The target was a DUF3489 domain-containing protein from Alphaproteobacteria. Its binding site was a highly charged patch, with acidic and basic side chains mixed across helices and neighbouring loops.

Target sequence: MAKTSKAKTKTAQKRKAPAKAKTPGTRANSKQAQLIEMLKRPEGATIDEIVKKFDWQAHTVRGALAGALKKKLGLNVQSEKVEGRGRVYRIKA

The binder was a 113-residue nanobody, numbered sequentially here rather than by an antibody scheme.

Starting sequence: EVQLVESGGGVVQPGGSLRLSCVASRITVSSNDMAWYRQTPGNQRDWLATIYSSGSIYYADSVKGRFTVSRDNAKNTVYLQMNSLRPEDTALYYCRDYNNDYWGQGTLVTVSS

Structure prediction before any mutation:
Amino acid sequence: MAKTSKAKTKTAQKRKAPAKAKTPGTRANSKQAQLIEMLKRPEGATIDEIVKKFDWQAHTVRGALAGALKKKLGLNVQSEKVEGRGRVYRIKA
Amino acid sequence: EVQLVESGGGVVQPGGSLRLSCVASRITVSSNDMAWYRQTPGNQRDWLATIYSSGSIYYADSVKGRFTVSRDNAKNTVYLQMNSLRPEDTALYYCRDYNNDYWGQGTLVTVSS
């Protein structure tokens, strides 16, 4: 599903870009930042582990992995099946 | 300062059991994601198990069924019960606090006949 509703009539102001942390979508203590930290762990995480940690629905977790992290932030989100644990997601350098 | 102190390691024969403890200070173990790792000489640390602040527990396949993680919130301690020990379980065992990215100093387990 493409997110194409753009009601923007913002006055565009072209100023010198400041140094930026990509602040508008990611805060240091946000759930997204916590998910990124979790996926950088050596053991990674499964959908079920993420569901339980954040109390999210599975579809929300999948949207965060594929949409927010991989597509919007460009993070190297990979997965592999790990016997006895299921499909494990990690962020690779 | 966060401090994690592991204990309970020692020498045990194959098939034996040990219980490791990780006592924490300046954090609350029930509020943090805590994990056990082990390391043999010349190798990277291997993840064994994680207990999330929620209480959910996940194990590496190599130890599932033999090792059990628990915690005692009143004593601010995380445990690793190790059963059916094998010589390949010989390693330095570490407790880790993910929230502060802190490791204990480790406790040595030697499984030898």

Initially, D33 in the binder's CDR1 formed salt bridges with target R41 and K53. T50 in CDR2 and Y98 in CDR3 hydrogen-bonded to target E43, while binder Y37, W47, Y52 and Y58 added aromatic packing. Every structure and outcome below was computed, and none was confirmed by experiment.

## Mutant 1: S54T, Y98F

The predicted interaction suffered badly with S54T and Y98F. Binder S54 had no consistent partner, but Y98 had lain against target R41 and E43. Phenylalanine lacks the hydroxyl that bonded to E43, which may explain why the mutant could not be placed reliably, although S54T could have contributed.

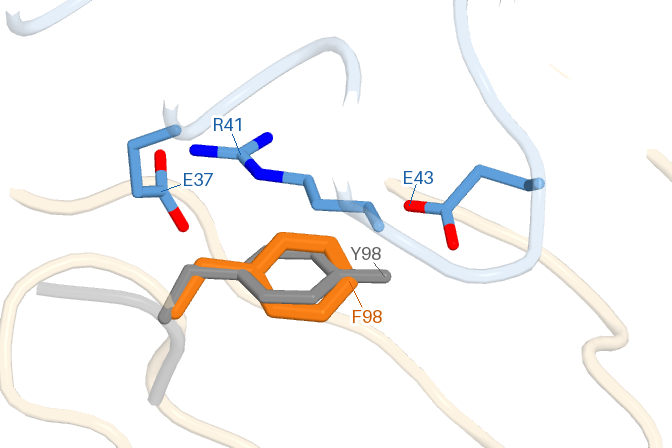
Y98F overlaid on the earlier pose, with the old side chain gray, the new one orange and target E37, R41 and E43 blue. These views use one predicted model apiece and draw its polar contacts as dashes; some don't hold up in repeat predictions, and the text doesn't count them.

## Mutant 2: S56Y, Y58H

S56Y with Y58H was predicted to reduce affinity. Binder S56 had grazed target K52, and Y58 had rested on target E49. No dependable pose emerged, leaving it unclear whether the added bulk or the changed ring was responsible.

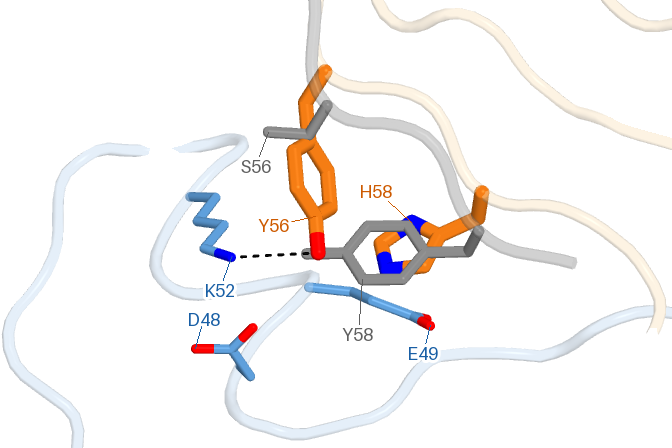
Y58H and S56Y near target D48, E49 and K52.

## Mutant 3: Y52N, Y98D

The Y52N, Y98D mutant was expected to bind far more weakly than the starting design, and its placement was uncertain. Binder Y52 had covered target M38 and E49. Both mutations removed aromatic surface, and D98 may also have repelled target E43.

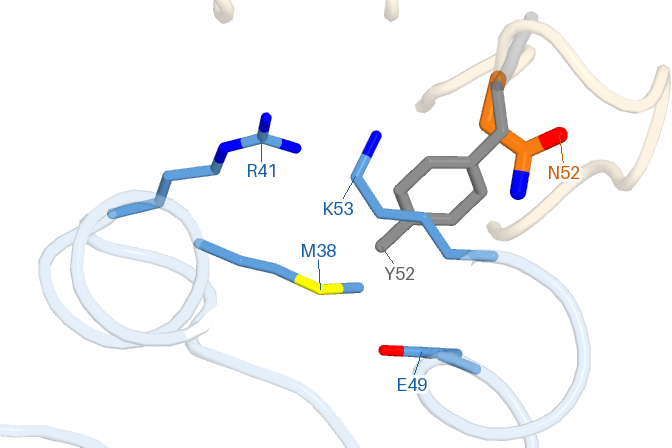
Y52N overlaid on the earlier pose, near target M38, R41, E49 and K53.

## Mutant 4: D33E, Y58A

With D33E and Y58A in place, predicted binding was much stronger than at the start. The longer E33 kept both salt bridges to target R41 and K53. The binder shifted, and A58 sat against target R85, whereas the tyrosine had met E49.

Binder Y52 and S56 gained hydrogen bonds to target R85 and E49 respectively, and S54 reached target K52, although Y37 left target P42. Removing a bulky ring may have let CDR2 settle, but neither mutation was tested alone. Both were carried forward.

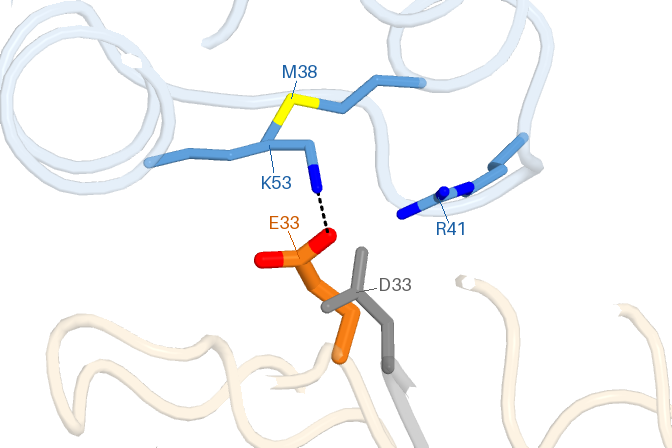
D33E near target M38, R41 and K53.

## Mutant 5: S54H, S56F

The modelled interaction suffered when S54H and S56F were added. Binder H54 hydrogen-bonded to the backbone of target K52 and K53, while F56 lay against E49 and K52 without serine's bond to E49. The pose moved, creating some contacts but breaking others, including binder Y52's bond to the target G44 backbone. The losses apparently outweighed the gains.

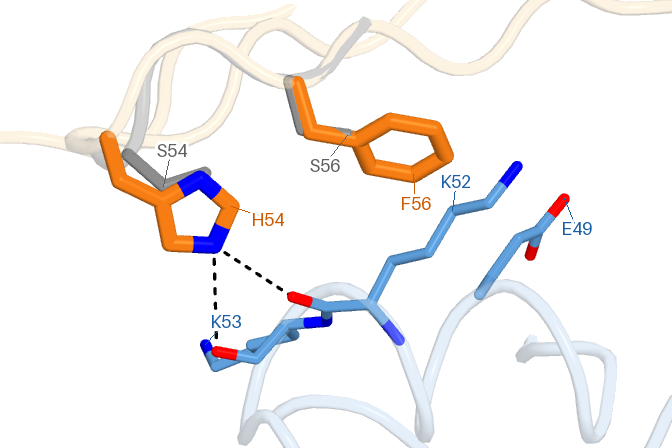
S56F and S54H near target E49, K52 and K53, with the old binder overlaid on the new pose.

## Mutant 6: S54G, S56N

S54G with S56N was predicted to enhance affinity over mutant 4. Glycine gave up most of the contact with target K52, but N56 hydrogen-bonded to target D48 and K52 while still resting on E49. An amide can both donate and accept hydrogen bonds, which plausibly suited this acid and base pair. This became the best design so far.

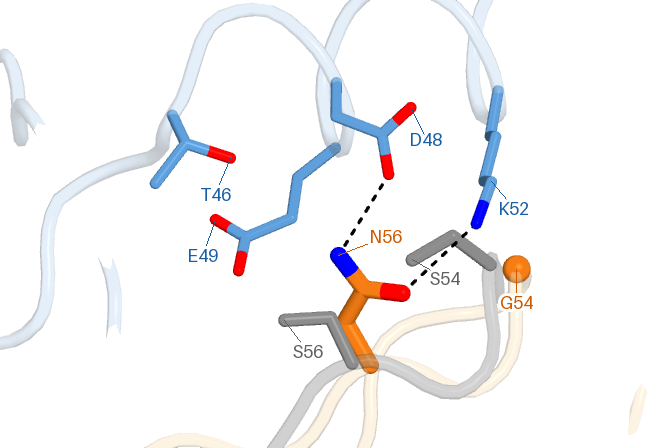
S56N and S54G near target T46, D48, E49 and K52.

## Mutant 7: E33Q, Y98M

The E33Q, Y98M mutant was computed to bind far more weakly than mutant 6, with no reliable pose. Glutamine removed the charge that had paired with target R41 and K53, and methionine lacked tyrosine's hydroxyl for target E43. Either loss could have mattered.

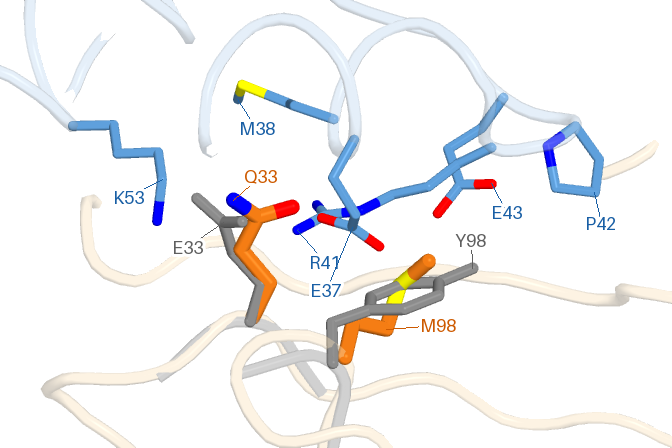
Y98M and E33Q overlaid on the earlier pose, near target R41, E43 and K53.

## Mutant 8: T50N, Y98R

With T50N and Y98R, modelled binding was much weaker than for the best design so far. Both original residues had hydrogen-bonded to target E43. The binder now docked differently, with R98 forming a salt bridge to E43 and N50 only brushing target E49. One attractive charge pair seemingly could not replace the old arrangement.

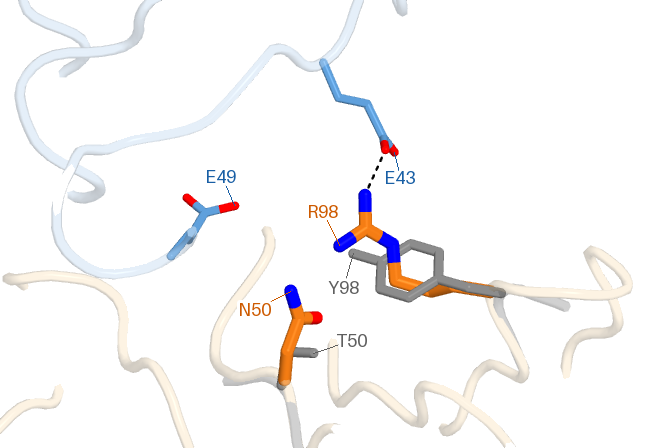
Y98R and T50N near target E43 and E49, with the old binder overlaid on the new pose.

## Mutant 9: T50Y, N56R

T50Y and N56R sharply weakened the predicted interaction and left the pose unresolved. They replaced residues that had hydrogen-bonded to target E43, D48 and K52. Tyrosine may have been too large for threonine's space, and arginine may have been repelled by target K52.

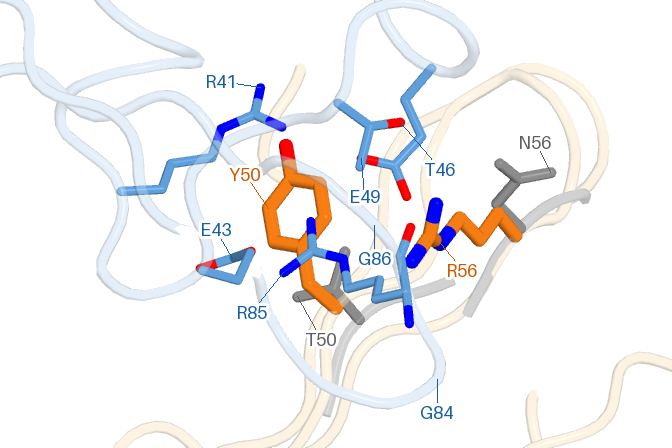
N56R and T50Y overlaid on the earlier pose, near target E43, E49 and R85.

## Mutant 10: E33I, Y52D, G54L

Together, E33I, Y52D and G54L were predicted to reduce affinity greatly. No convincing complex formed in the model. Isoleucine could not keep the salt bridges to target R41 and K53, and aspartate put an acid where a ring had met target M38 and E49. Both were plausible costs, while leucine's role was unclear.

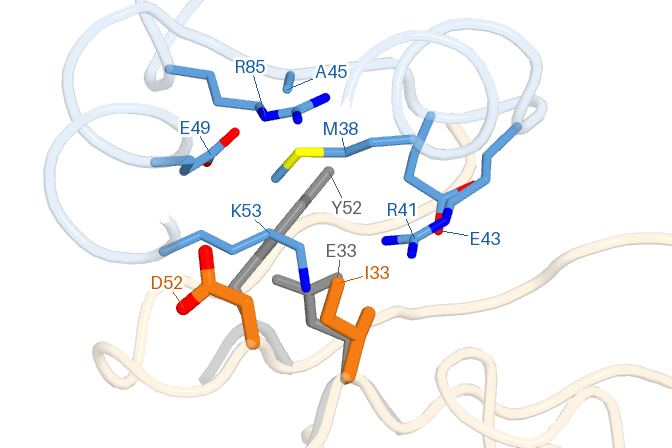
Y52D and E33I overlaid on the earlier pose, near target M38, R41, E49 and K53.

## Mutant 11: Y52F, Y98R

The Y52F, Y98R mutant was expected to bind far more weakly than mutant 6. It adopted another pose, in which neither new residue held a lasting contact, so the tyrosines' grip on target M38, E49, R41 and E43 was gone. Y98R had now accompanied a different pose twice, making it the likelier cause.

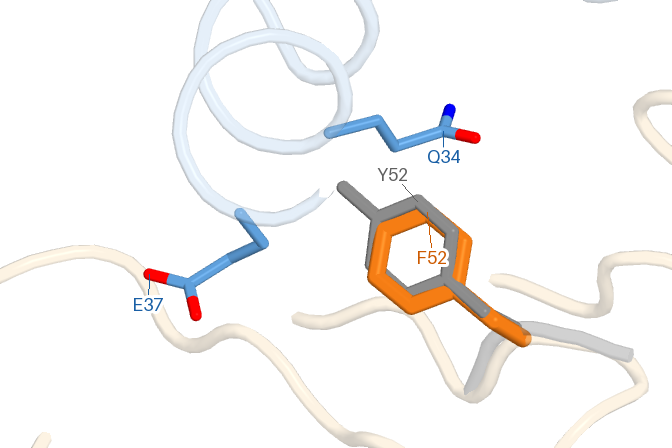
Y52F with target Q34 and E37, and the old binder overlaid on the new pose.

## Mutant 12: E33D, I57T, N99D

With E33D, I57T and N99D in place, predicted binding was stronger than for mutant 6. Binder D33 kept both salt bridges, and T57 lightly touched target E49 and R85, where isoleucine had lacked a regular partner. N99 had only skimmed target K53, but D99 formed a salt bridge with it. That pairing may have helped, though it was not isolated. All three mutations were kept.

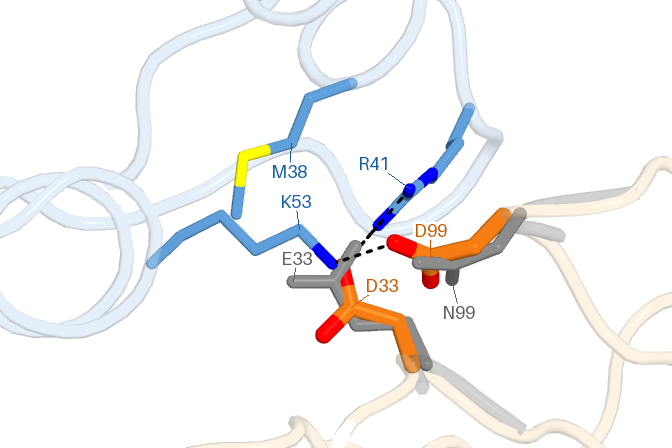
E33D and N99D near target M38, R41 and K53.

## Mutant 13: D33N, T57L, D99L

The computed interaction suffered heavily with D33N, T57L and D99L, and the binder's position became uncertain. Position 57 had made little contact, so the likelier explanation was the removal of both acids facing target R41 and K53.

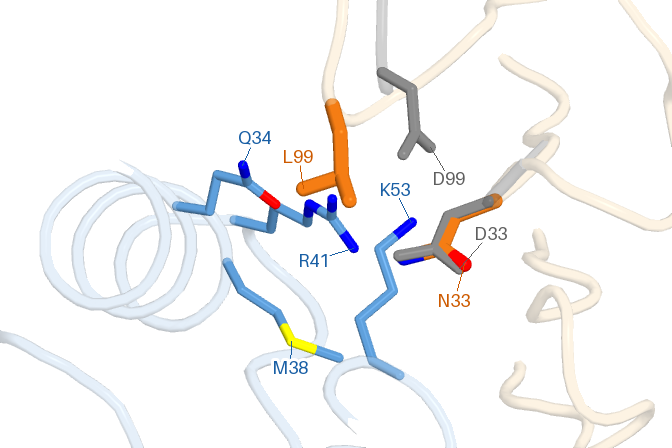
D33N and D99L overlaid on the earlier pose, near target R41 and K53.

## Mutant 14: T57G, Y98W

T57G with Y98W was predicted to lower affinity steeply, leaving no trustworthy pose. Tryptophan is aromatic, but its larger ring may not have reproduced tyrosine's fit and hydrogen bonding at target R41 and E43. Glycine could also have loosened CDR2.

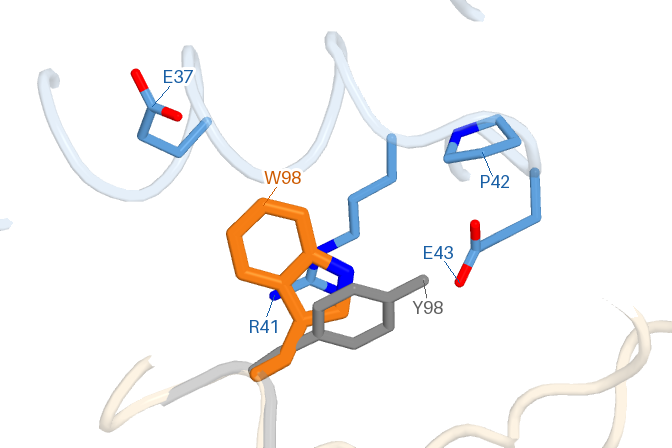
Y98W overlaid on the earlier pose, near target E37, R41, P42 and E43.

## Mutant 15: S53V, Y98E

The S53V, Y98E mutant was modelled as binding far more weakly than mutant 12, and could not be positioned with confidence. Binder S53 had made only glancing contact with target K53. Glutamate at 98 replaced a hydrogen-bond donor for target E43 with a like charge, probably a poor match.

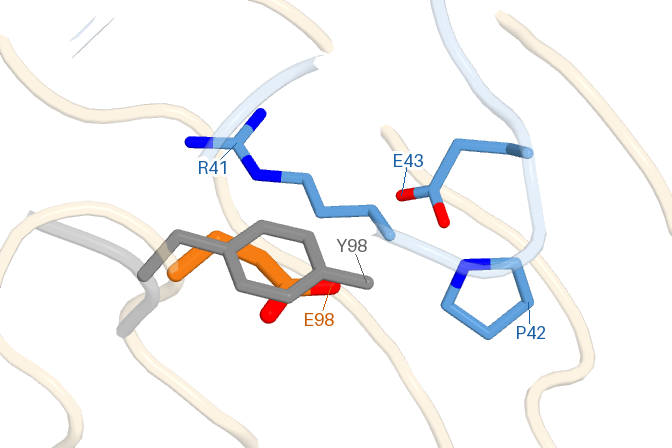
Y98E overlaid on the earlier pose, near target R41, P42 and E43.

## Mutant 16: T50R, Y98N

With T50R and Y98N, expected binding fell far below that of the best design so far, and no clear pose emerged. Both hydrogen-bond partners of target E43 had again been replaced. Arginine offered a complementary charge but may have crowded the site, while asparagine lacked tyrosine's reach.

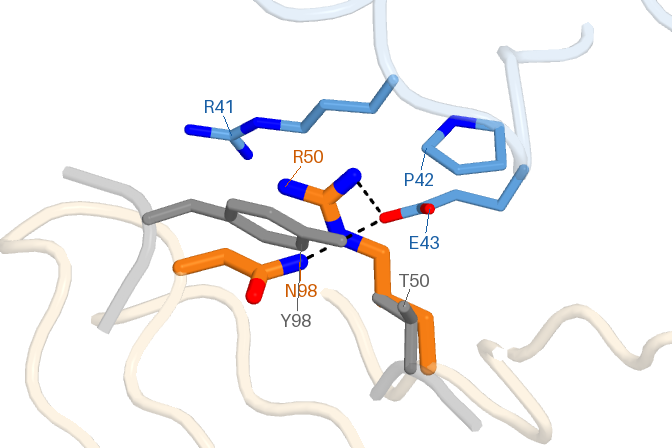
Y98N and T50R near target R41, P42 and E43.

## Mutant 17: Y52F, T57L

Adding Y52F and T57L to mutant 12 benefited the predicted interaction. Binder F52 stayed against target M38 and E49 but lost the hydrogen bonds to R85 and the G44 backbone, suggesting that the ring mattered more than the hydroxyl. L57, like threonine, only grazed target E49 and R85, while binder Y37 regained contact with target P42. These contacts did not fully explain the gain. Both mutations were kept.

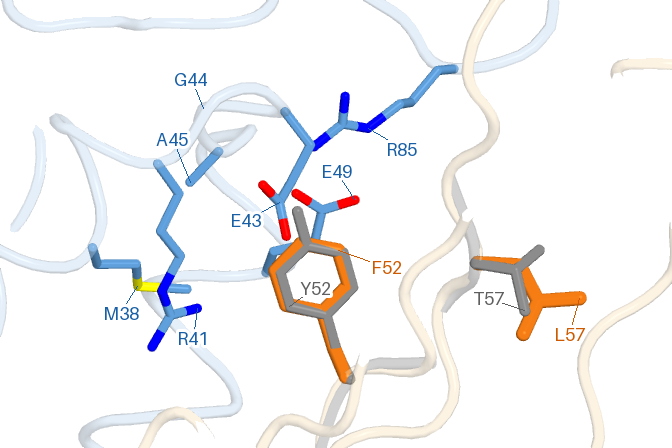
Y52F and T57L near target M38, G44, E49 and R85.

## What the predictions favored

Mutant 17 was the best design overall, with far stronger predicted binding than the start. It carried Y52F, S54G, S56N, I57L, Y58A and N99D.

Final sequence: EVQLVESGGGVVQPGGSLRLSCVASRITVSSNDMAWYRQTPGNQRDWLATIFSGGNLAYADSVKGRFTVSRDNAKNTVYLQMNSLRPEDTALYYCRDYDNDYWGQGTLVTVSS

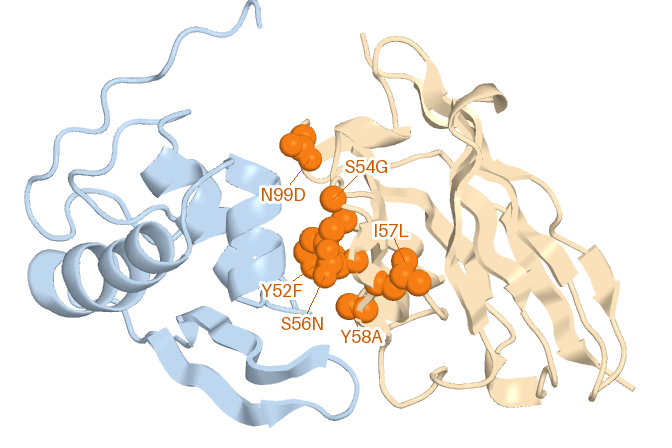
The final complex, with the target pale blue, the binder pale orange and side chains that differ from the start as orange spheres.

The predictions favored acids facing the target's R41 and K53: aspartate or glutamate at binder position 33, joined by aspartate at 99. At target E43, they favored hydrogen bonds from binder T50 and Y98, with framework Y37 and W47 resting on the same loop. In CDR2, the preferred combination was an aromatic ring at 52 over target M38 and E49, an amide at 56 between target D48 and K52, and small residues at 54 and 58.

The changes to avoid were neutralizing binder position 33, putting small polar residues at 52, enlarging 50, placing bulky groups at 54 or 56, and replacing Y98. Every mutant lacking that tyrosine had far weaker predicted binding. Because mutations always came in groups, each of these preferences remained an inference.